Target: DUF2853 family protein, from Hyphomicrobiales (possibly one domain of it): MSYPTYDLEKCLADIERFDSHPDRGAVERLTHYLLPTIQNHDAQFVATSEEQEVTYVEEKWAQDRLGASASAAHEAVAHVARQMKDTHNKSRITFYYLVAKKLGKLGAIPG
Starting antibody Fv, heavy and light chains, each numbered sequentially from its first residue: VH: QVQLQESGPGLVKPSETLSLTCTVSGYSITSSAYWNWIRQPFGKGLEWMGYISSKGSTNFNPSLKNRVTISRDTSKNQFSLKLSSVTAADTAVYYCARQGKGKVLDYWGQGTTVTVSS VL: DIQMTQSPSSLSASVGDRVTITCRASQDIYDDLNWYQQKPGKAPKLLIYYARRLYSGVPSRFSGSGSGTDYTFTISSLQPEDIATYFCQQNRGFPYTFGGGTKLEIK

Here is the predicted structure of the unmutated complex.
Amino acid sequence: MSYPTYDLEKCLADIERFDSHPDRGAVERLTHYLLPTIQNHDAQFVATSEEQEVTYVEEKWAQDRLGASASAAHEAVAHVARQMKDTHNKSRITFYYLVAKKLGKLGAIPG
Amino acid sequence: QVQLQESGPGLVKPSETLSLTCTVSGYSITSSAYWNWIRQPFGKGLEWMGYISSKGSTNFNPSLKNRVTISRDTSKNQFSLKLSSVTAADTAVYYCARQGKGKVLDYWGQGTTVTVSS
Amino acid sequence: DIQMTQSPSSLSASVGDRVTITCRASQDIYDDLNWYQQKPGKAPKLLIYYARRLYSGVPSRFSGSGSGTDYTFTISSLQPEDIATYFCQQNRGFPYTFGGGTKLEIK
């Protein structure tokens, strides 16, 4: 038993800082989707100053998984980065949730 | 044009520490990238050993337990691998690689062969 | 660890043939699947990432497909310079893991 489990209530609480009524089902699916990735401490966060992080979220998450156009993906990621500008450690779960919400794609979250 | 070059001793005695350096040119190791070590034993597949991030954080393959250390020297634009307590099973070609845009291993060094033999 | 099972281990084909190589992951990797070409004595080169995106400068005869646990790499018309070993690799979970490789030879 070496896999970390994420506390759903802690994830919801962090998201509530930015969305007063988080979609619990979407958050549950998102934690499942990200579980293998977030086992590593660095991978639990999105470094929005790092081009490789931003490109991965735009191309892999917003475009390929959620079906957004490249321009919509770029705009959504930039918007969420600004929305979270005062958060030093930007949770990958929260960042991905807010990008999906900005795109109107919470229902498309896999998991 | 990003180039990576491995250097270090090609022969290491059992129980000693394997030490390799990757020299990076055409790109700063403190820029947006992760710096990886991958090895390939002869006649076998590739094994990811670990990385050091642009911020200096490390992540290692658990199969290597606590034998692996990856570090960097930003003034020389280099990152390094140490693998302690080596055995013949550690004989391989060792590659350094950049994990760049999109989190893919987009630039690789040419590889250096390390033989563990008494 | 996420295990990558690659098949076949070797393949012989003629110039012009369609070549297909498969990788199976031990769990869903959500298209975090890359394909590399390694020529003898050389380092691997990235060909395809995110399961199907072609890396810059890679000829269009190379392609990737699949989803979930099952992924496929295709060369639409085999060329003499395609003699190499091909590897899949997942970067969904840690440690990153590679398939066992497919040696491709020309008849």
């Amino acid at each position: 038993m070496s896999y970390p489990t994420y506390d759903l209530e802690k994830c919801l609480a962090d998201i509530e800082r930015f969305d007063s009524h988080p979609d619990r089902g979407a958050v549950e699916r998102l934690t499942h989707y990200l579980l293998p990735t977030i086992q590593n401490h660095d991978a639990q966060f999105v470094a929005t100053s790092e081009e490789q992080e931003v490109t991965y979220v735009e191309e892999k998450w917003a475009q390929d998984r959620l079906g957004a156009s490249a321009s919509a993906a770029h705009e959504a990621v930039a918007h969420v980065a600004r929305q979270m500008k005062d958060t030093h450690n930007k949770s990958r779960i929260t960042f991905y949730y807010l990008v999906a919400k900005k795109l109107g794609k919470l229902g498309a979250i896999p998991g | 044009q990003v180039q990576l070059q491995e250097s270090g001793p090609g022969l290491v005695k059992p129980s000693e520490t394997l030490s390799l350096t990757c020299t990076v040119s055409g790109y700063s190791i403190t820029s947006s990238a992760y710096w990886n070590w991958i090895r390939q034993p002869f006649g076998k597949g590739l094994e990811w050993m670990g990385y050091i991030s642009s911020k200096g954080s490390t992540n290692f393959n658990p199969s290597l337990k606590n034998r692996v250390t990856i570090s960097r020297d930003t003034s020389k634009n280099q990152f390094s691998l140490k693998l302690s307590s080596v055995t013949a099973a550690d004989t391989a070609v060792y590659y350094c690689a950049r994990q760049g845009k999109g989190k893919v291993l987009d630039y690789w060094g040419q590889g250096t062969t390390v033989t563990v033999s008494s | 660890d996420i295990q990558m099972t690659q098949s076949p281990s070797s393949l012989s084909a003629s110039v012009g043939d369609r070549v297909t190589i498969t990788c199976r992951a031990s769990q869903d990797i959500y298209d975090d699947l890359n394909w590399y070409q390694q020529k003898p004595g050389k380092a691997p080169k990235l060909l395809i990432y995110y399961a199907r995106r072609l890396y810059s400068g890679v000829p269009s005869r190379f392609s990737g497909s699949g989803s979930g646990t099952d992924y496929t790499f295709t060369i639409s018309s085999l060329q003499p310079e395609d003699i190499a070993t091909y590897f899949c690799q997942q970067n969904r979970g840690f440690p990153y893991t590679f398939g066992g490789g497919t040696k491709l030879e020309i008849k």

Everything below, structures and binding outcomes alike, was computed from modelled complexes of the antibody and the target; none of it was measured.

### Light-chain F94Q

Our calculations indicated that light-chain F94Q was neutral toward complex formation with the target, so the baseline stayed as it was. Position 94 sits in CDR-L3, where the original phenylalanine lay against target N40. The glutamine hydrogen-bonded to the same asparagine instead. One plausible reading is that a polar contact with a polar residue roughly made up for the aromatic surface that was lost.

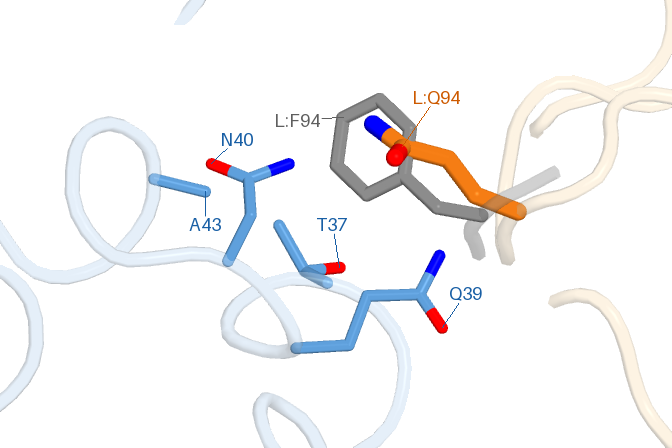
Close-up of light-chain F94Q, with the old side chain in gray, the new one in orange and target residues T37, Q39, N40 and A43 in blue. In every panel, a dashed line is a polar contact in that particular model; only those that persist from model to model count as bonds in the text.

### Light-chain Y30W

In the light-chain Y30W mutant, the predicted hold on the target was unchanged, and the mutation was not kept. Y30, in CDR-L1, rested against target Y33 and R65, and its backbone hydrogen-bonded to target K60. Tryptophan kept all of that and reached target P110 as well. Elsewhere, heavy-chain A33 gained a backbone hydrogen bond to target Q52, while heavy-chain S32 lost its hydrogen bond to target E50. The likely lesson is that this spot accepts either large aromatic, with no clear benefit from the bigger one.

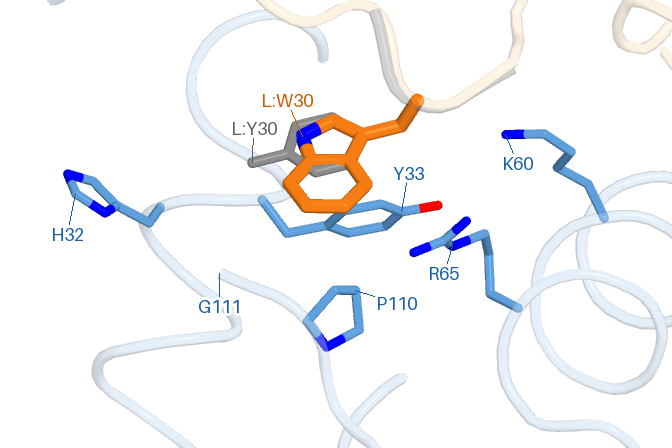
Close-up of light-chain Y30W, with target residues H32, Y33, K60, R65, P110 and G111.

### Heavy-chain S53N

Heavy-chain S53N was built on the same baseline, and toward the target it was predicted to be neither stronger nor weaker. It was set aside. S53, in CDR-H2, had no lasting contact with the target. Asparagine, which is longer and still polar, hydrogen-bonded to target D42, and heavy-chain S32 picked up a hydrogen bond to the backbone of target Q52. Why these additions brought no predicted gain isn't clear from the contacts.

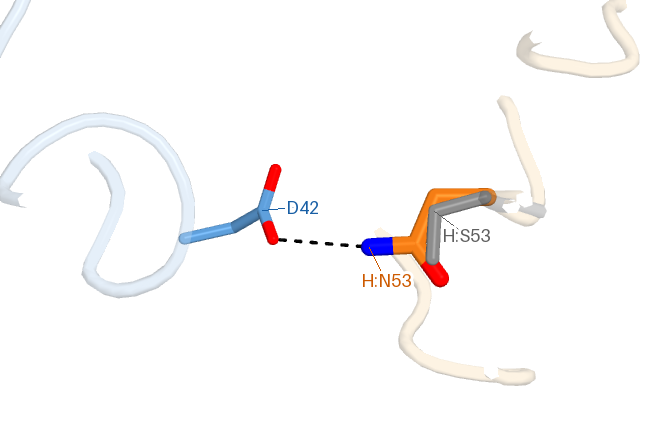
Close-up of heavy-chain S53N, with target residue D42.

### Light-chain Y49K

Light-chain Y49K: a predicted improvement on the baseline, so it was carried forward. Y49 is a framework residue beside CDR-L2, and it only grazed target E59. Lysine formed a salt bridge with that glutamate, and heavy-chain A33 gained a backbone hydrogen bond to target Q52. The probable reason is charge: a positive side chain suits an acidic neighbor better than a tyrosine making little contact.

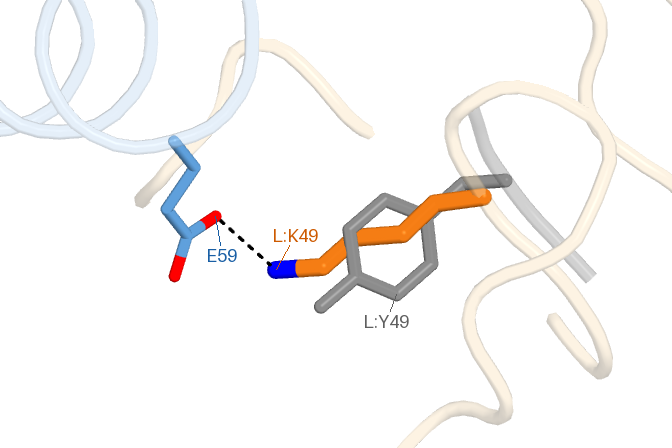
Close-up of light-chain Y49K, with target residue E59.

### Heavy-chain G100S

Taken alone, the heavy-chain G100S mutant may well bind the target less tightly than the baseline, according to the predictions, and it was dropped. G100 is in CDR-H3, making slight contact with target Q52, and the serine did no more. The losses were in CDR-H1: S32 came away from target E51, A33 lost its backbone hydrogen bond to target Q52, and Y34 lost its hydrogen bond to target E53. Perhaps even a small added side chain disturbed the way the neighboring loops sat.

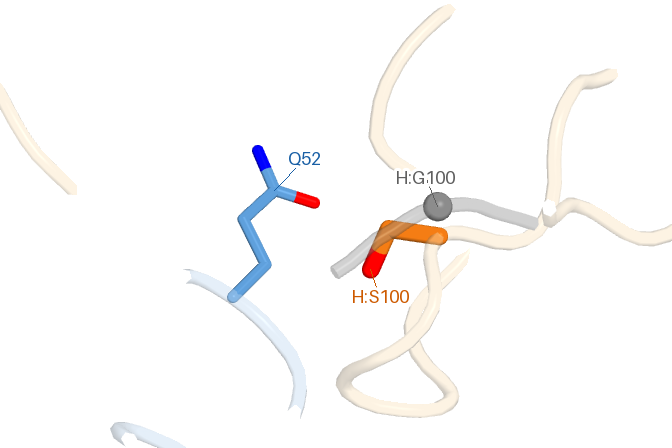
Close-up of heavy-chain G100S, the old binder laid onto the new pose, with target residue Q52.

### Light-chain D32R

Predicted outcome of light-chain D32R: it strongly destabilized the complex with the target, and the baseline was retained. D32, in CDR-L1, had a salt bridge with target K60 and both a hydrogen bond and close contact with target Y56. The arginine could not be placed reliably in the model, so its new contacts can't be read. Still, the mutation put a positive charge where a negative one had faced a lysine, and like-charge repulsion probably contributed.

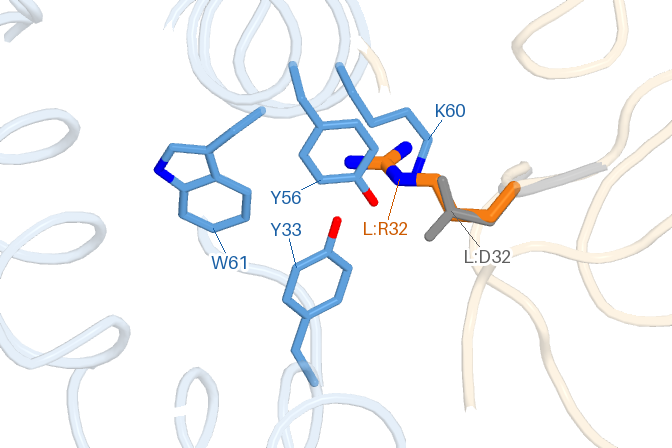
Close-up of light-chain D32R, the mutant laid onto the earlier design's pose, with target residues Y33, Y56, K60 and W61.

### Heavy-chain G102A + light-chain F94I

Our calculations indicated that heavy-chain G102A + light-chain F94I disfavored complex formation with the target, and neither mutation was kept. In CDR-H3, G102 had touched target Q52, T55 and Y56 lightly; alanine kept only a light touch on Y56. In CDR-L3, isoleucine had a looser contact with target N40 than the phenylalanine had. Heavy-chain K101 gained contacts with target Q52 and E53, but S32 and A33 in CDR-H1 lost theirs with E51 and Q52. The pair was tested together, so the predicted loss can't be assigned to either change.

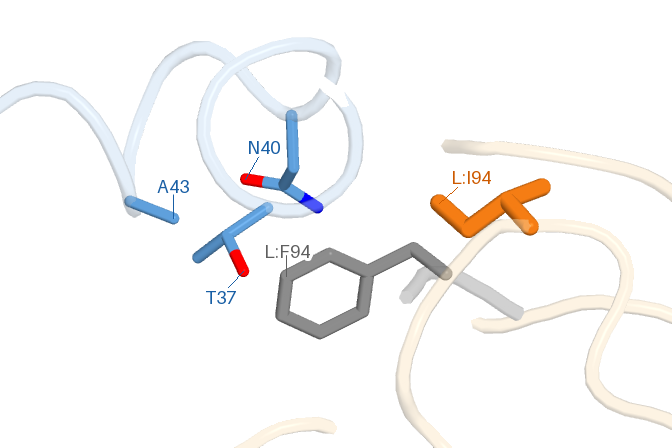
Close-up of light-chain F94I, with target residues T37, N40 and A43.

### Heavy-chain A33Y + K55N + K101N

In the heavy-chain A33Y + K55N + K101N mutant, the predicted hold on the target was unchanged, and the baseline stood. In CDR-H1, Y33 lay against target E51 and Q52, hydrogen-bonded to E51 and made a backbone hydrogen bond to E50. In CDR-H2, N55 lost the faint contact K55 had with target S49 and E50. In CDR-H3, N101 still sat against target E51 and T55 but gave up the lysine's salt bridge with E51. Y34 and S57 also lost hydrogen bonds, to target E53 and D42. Gains and losses may simply have offset each other.

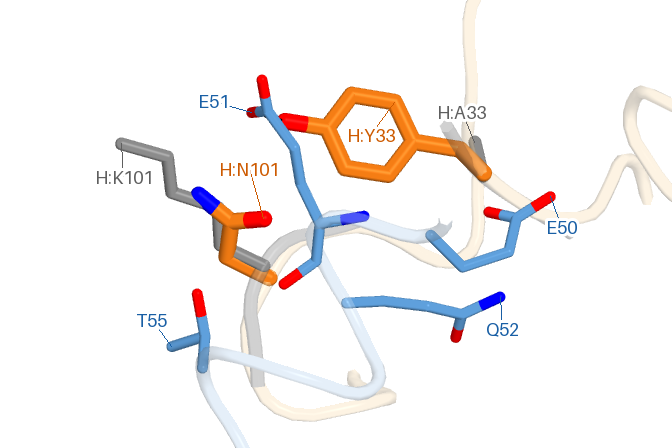
Close-up of heavy-chain K101N and A33Y, with target residues E50, E51, Q52 and T55.

### Heavy-chain S53G

Heavy-chain S53G was built on the baseline and was predicted to be the stronger binder, so it was carried forward. Neither the serine nor the glycine at this CDR-H2 position had a lasting contact with the target. The one change listed elsewhere was heavy-chain K103 settling against target Q52. That hardly explains the result. Glycine does give a loop more freedom, but the contacts don't show whether that mattered here.

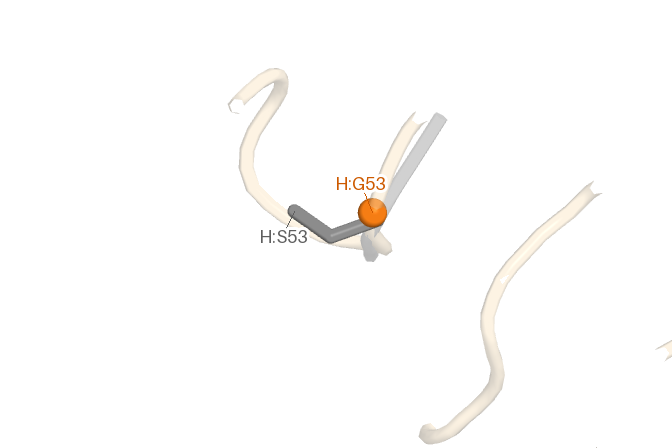
Close-up of heavy-chain S53G, where no target residue is close enough to be drawn.

### Heavy-chain Y34F + light-chain Y50R

Heavy-chain Y34F + light-chain Y50R: a predicted regression from the baseline, and both mutations were left out. In CDR-H1, Y34 had rested on target Q52 and E53 and hydrogen-bonded to E53; phenylalanine kept only a slight contact with E53 and D42. In CDR-L2, Y50 had lain against target Y56, E59 and K60, with a hydrogen bond to E59, and the arginine replaced this with only weak contacts. Both sites lost ground, so the pair doesn't show which mutation mattered more.

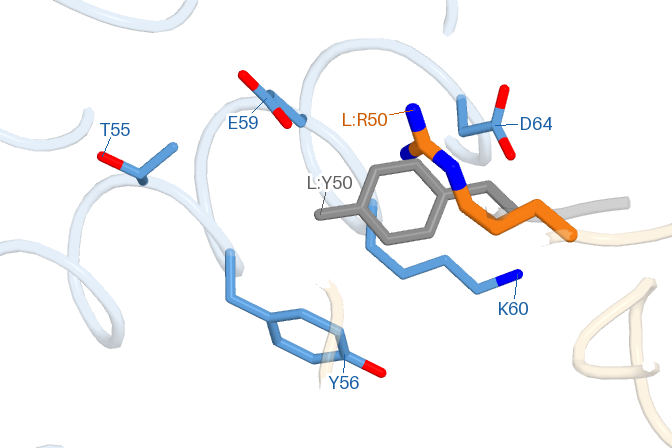
Close-up of light-chain Y50R, with target residues T55, Y56, E59, K60 and D64.

### Heavy-chain K103Q + light-chain Y50R + R92L

Taken together, heavy-chain K103Q + light-chain Y50R + R92L may well bind the target more tightly than the baseline, by prediction, and all three were carried forward. The antibody's pose shifted. In CDR-H3, Q103 gave up K103's salt bridge with target E53 but hydrogen-bonded to target E59 and lay against Y56 and K60. In CDR-L2, R50 now formed a salt bridge with target D64. In CDR-L3, L92 kept its contact with target Y33 and P36 and its backbone hydrogen bond to T37. Removing R92 also took away a positive charge close to both target K60 and the antibody's own K103, which may have helped, though the three mutations can't be separated.

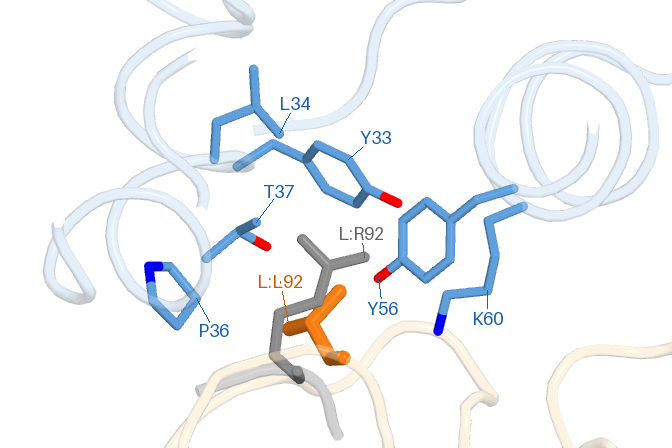
Close-up of light-chain R92L, with target residues Y33, L34, P36, T37, Y56 and K60.

### Light-chain Y30E

Predicted outcome of light-chain Y30E: it strongly destabilized the complex with the target, and the baseline was kept. Y30 had been lying against target Y33, R65 and P110. Glutamate gave that up for a salt bridge and close contact with target K60, and the pose shifted again. Since tryptophan had been neutral here, the likely reason is the loss of a broad aromatic surface, which one salt bridge did not replace.

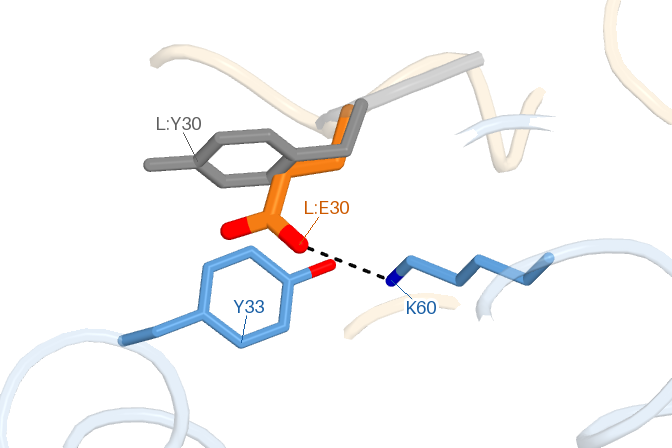
Close-up of light-chain Y30E, the old binder laid onto the new pose, with target residues Y33 and K60.

### Heavy-chain F60L + light-chain F94G

In the heavy-chain F60L + light-chain F94G mutant, the predicted hold on the target was much weaker, and the baseline was unchanged. F60, in CDR-H2, had made backbone hydrogen bonds to target N40 and D42; with leucine, only a slight contact with N40 remained. F94 by now lay against target T37, N40 and A43. Glycine kept its backbone-to-backbone hydrogen bond with target P36 but had no side chain to cover the rest. That missing surface probably hurt, but F60L may have contributed too.

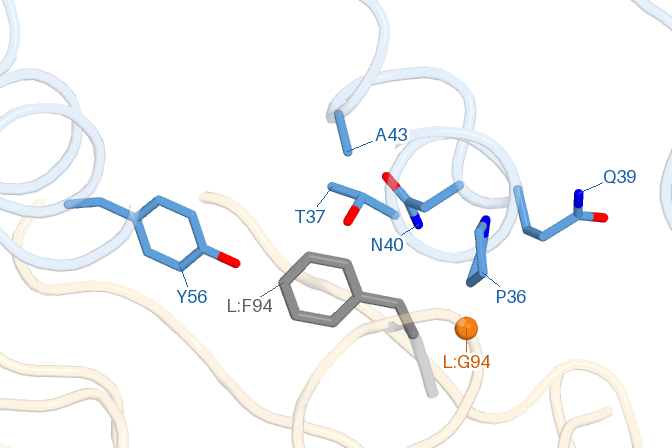
Close-up of light-chain F94G, with target residues P36, T37, Q39, N40, A43 and Y56.

### Heavy-chain S54H + light-chain F94W

Heavy-chain S54H + light-chain F94W was predicted to be a far weaker binder of the target than the baseline, and it was discarded. In CDR-H2, H54 still hydrogen-bonded to target Q52 and lay against it, but the backbone hydrogen bond of S54 was gone. In CDR-L3, W94 stayed against target T37 and A43 while losing both its contact with N40 and the backbone hydrogen bond with P36. Y34 and K55 on the heavy chain lost hydrogen bonds as well. Larger side chains may have fitted poorly, but the pair doesn't show at which site.

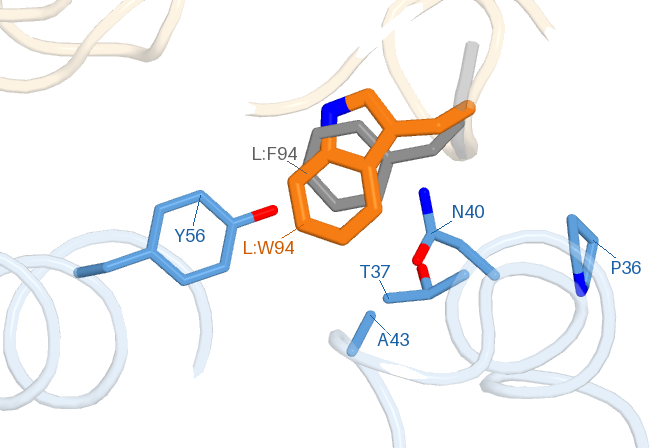
Close-up of light-chain F94W, with target residues P36, T37, N40, A43 and Y56.

### Heavy-chain Y34F + G102N

Our calculations indicated that heavy-chain Y34F + G102N favored complex formation with the target, and both mutations were carried forward. F34 lost the tyrosine's hydrogen bond to target E53 and its contact with Y56, but stayed against Q52 and E53. N102 made the same backbone hydrogen bond to target E59 as the glycine had. Around them, S32 gained a hydrogen bond to Q52, and S54 and K55 gained backbone hydrogen bonds to E50. These may account for the predicted gain, though not for which mutation brought it.

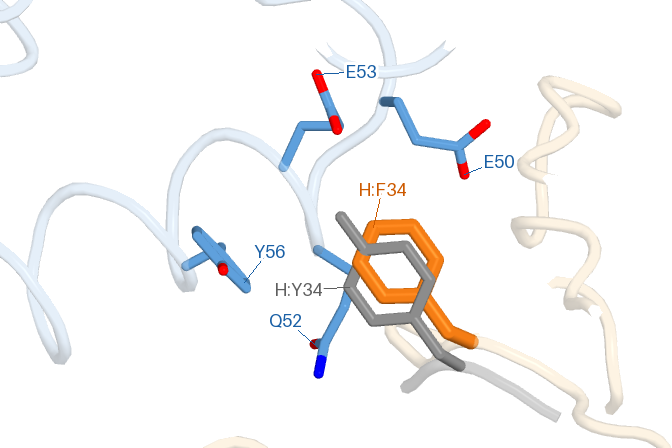
Close-up of heavy-chain Y34F, with target residues E50, Q52, E53 and Y56.

### Heavy-chain F34R

Heavy-chain F34R: a large predicted regression from the baseline, so F34 stayed. The arginine formed a salt bridge with target E53 and lay against Q52 and Y56, which looks favorable on its own. Around it, S32 lost its hydrogen bonds to target Q52, and S54 lost its backbone hydrogen bond to E50, although other hydrogen bonds appeared. The contacts don't fully explain so large a drop; the new charge may have cost more than its salt bridge returned.

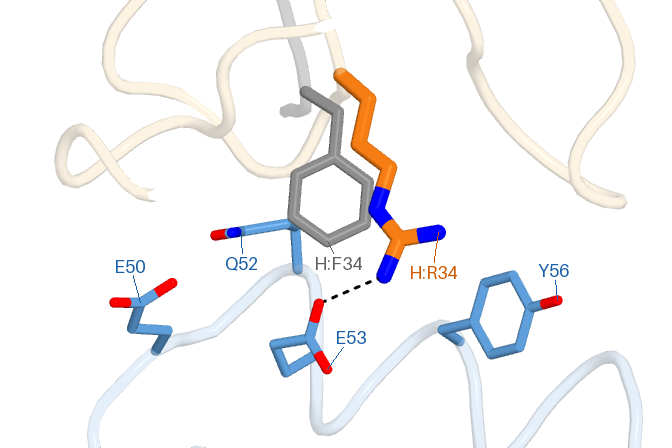
Close-up of heavy-chain F34R, with target residues E50, Q52, E53 and Y56.

### Heavy-chain S32R + light-chain G93L

Taken together, heavy-chain S32R + light-chain G93L may well bind the target far less tightly than the baseline, by prediction, and neither was kept. S32, in CDR-H1, had lain against target E51 and hydrogen-bonded to both the side chain and the backbone of Q52. G93, in CDR-L3, had lightly touched target P36 and T37. Neither new side chain could be placed reliably, so the replacement contacts are unknown. Both were much bulkier than what they replaced, which may be the problem, but the two effects can't be separated.

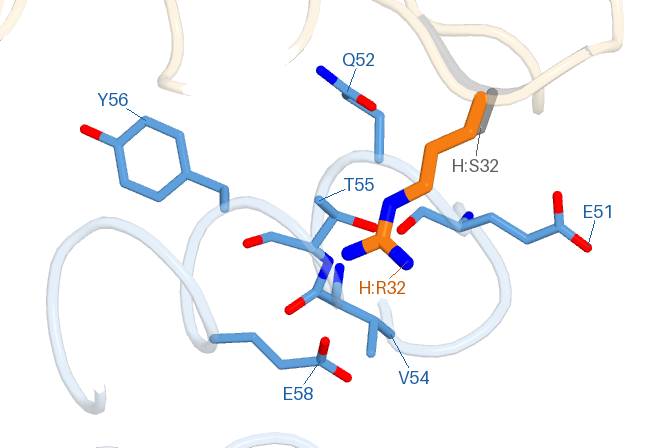
Close-up of heavy-chain S32R, the mutant laid onto the earlier design's pose, with target residues E51, Q52, V54, T55, Y56 and E58.

### The final design

The overall best was the heavy-chain Y34F + G102N mutant, which also carried heavy-chain S53G and K103Q and light-chain Y49K, Y50R and R92L. It was predicted to bind the target far better than the starting antibody.

Final antibody Fv, heavy and light chains: VH: QVQLQESGPGLVKPSETLSLTCTVSGYSITSSAFWNWIRQPFGKGLEWMGYIGSKGSTNFNPSLKNRVTISRDTSKNQFSLKLSSVTAADTAVYYCARQGKNQVLDYWGQGTTVTVSS VL: DIQMTQSPSSLSASVGDRVTITCRASQDIYDDLNWYQQKPGKAPKLLIKRARRLYSGVPSRFSGSGSGTDYTFTISSLQPEDIATYFCQQNLGFPYTFGGGTKLEIK

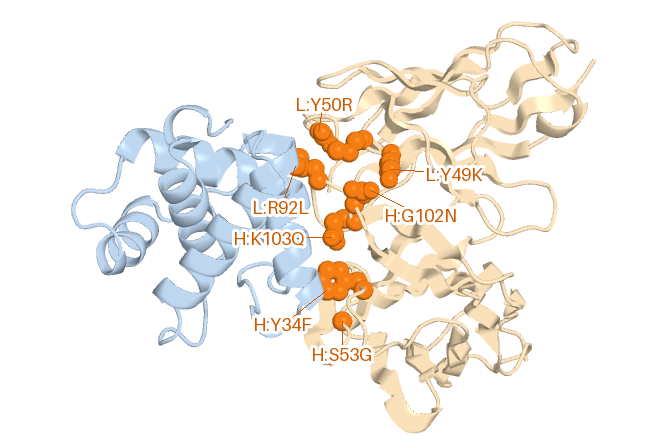
The whole final complex, with the target in pale blue, the binder in pale orange and the side chains that differ from the start as orange spheres.

### What this target wants from a binder

On the light chain, the predictions favored a large aromatic at position 30, against target Y33, R65 and P110: tyrosine and tryptophan did equally well, and glutamate did far worse. They also favored an acid at position 32, facing target K60, where arginine was strongly disfavored. At position 94, phenylalanine was never beaten. Glutamine matched it early on, while isoleucine, glycine and tryptophan appeared only in pairs that did worse, so the case against those three is suggestive.

Positive charge seemed to suit the target's acidic E59 and D64. Light-chain Y49K was favored on its own, though its salt bridge with E59 was not among the final contacts, so the original reason may no longer hold. Light-chain R50 paired with D64 in the final design, yet the same mutation sat in a losing pair earlier, so its value probably depends on its surroundings. Near target K60, an uncharged residue such as L92 looked at least acceptable.

On the heavy chain, small polar S32 and aromatic F34 faced target E51, Q52 and E53, and CDR-H2 backbone hydrogen bonds held E50. Arginine at 34 was strongly disfavored despite its salt bridge, and arginine at 32 fell in a pair that fared just as badly. Glycine at 53 was favored for reasons the contacts don't reveal, and serine at 100 was disfavored. Q103 bridged target Q52 and E59, but it was only tested in company.

The broader lesson is that a new salt bridge was no guarantee of a better prediction. What the predictions favor here is keeping the aromatic contacts, matching charge to the local surface, and avoiding bulk or charge in the tight spots of CDR-H1.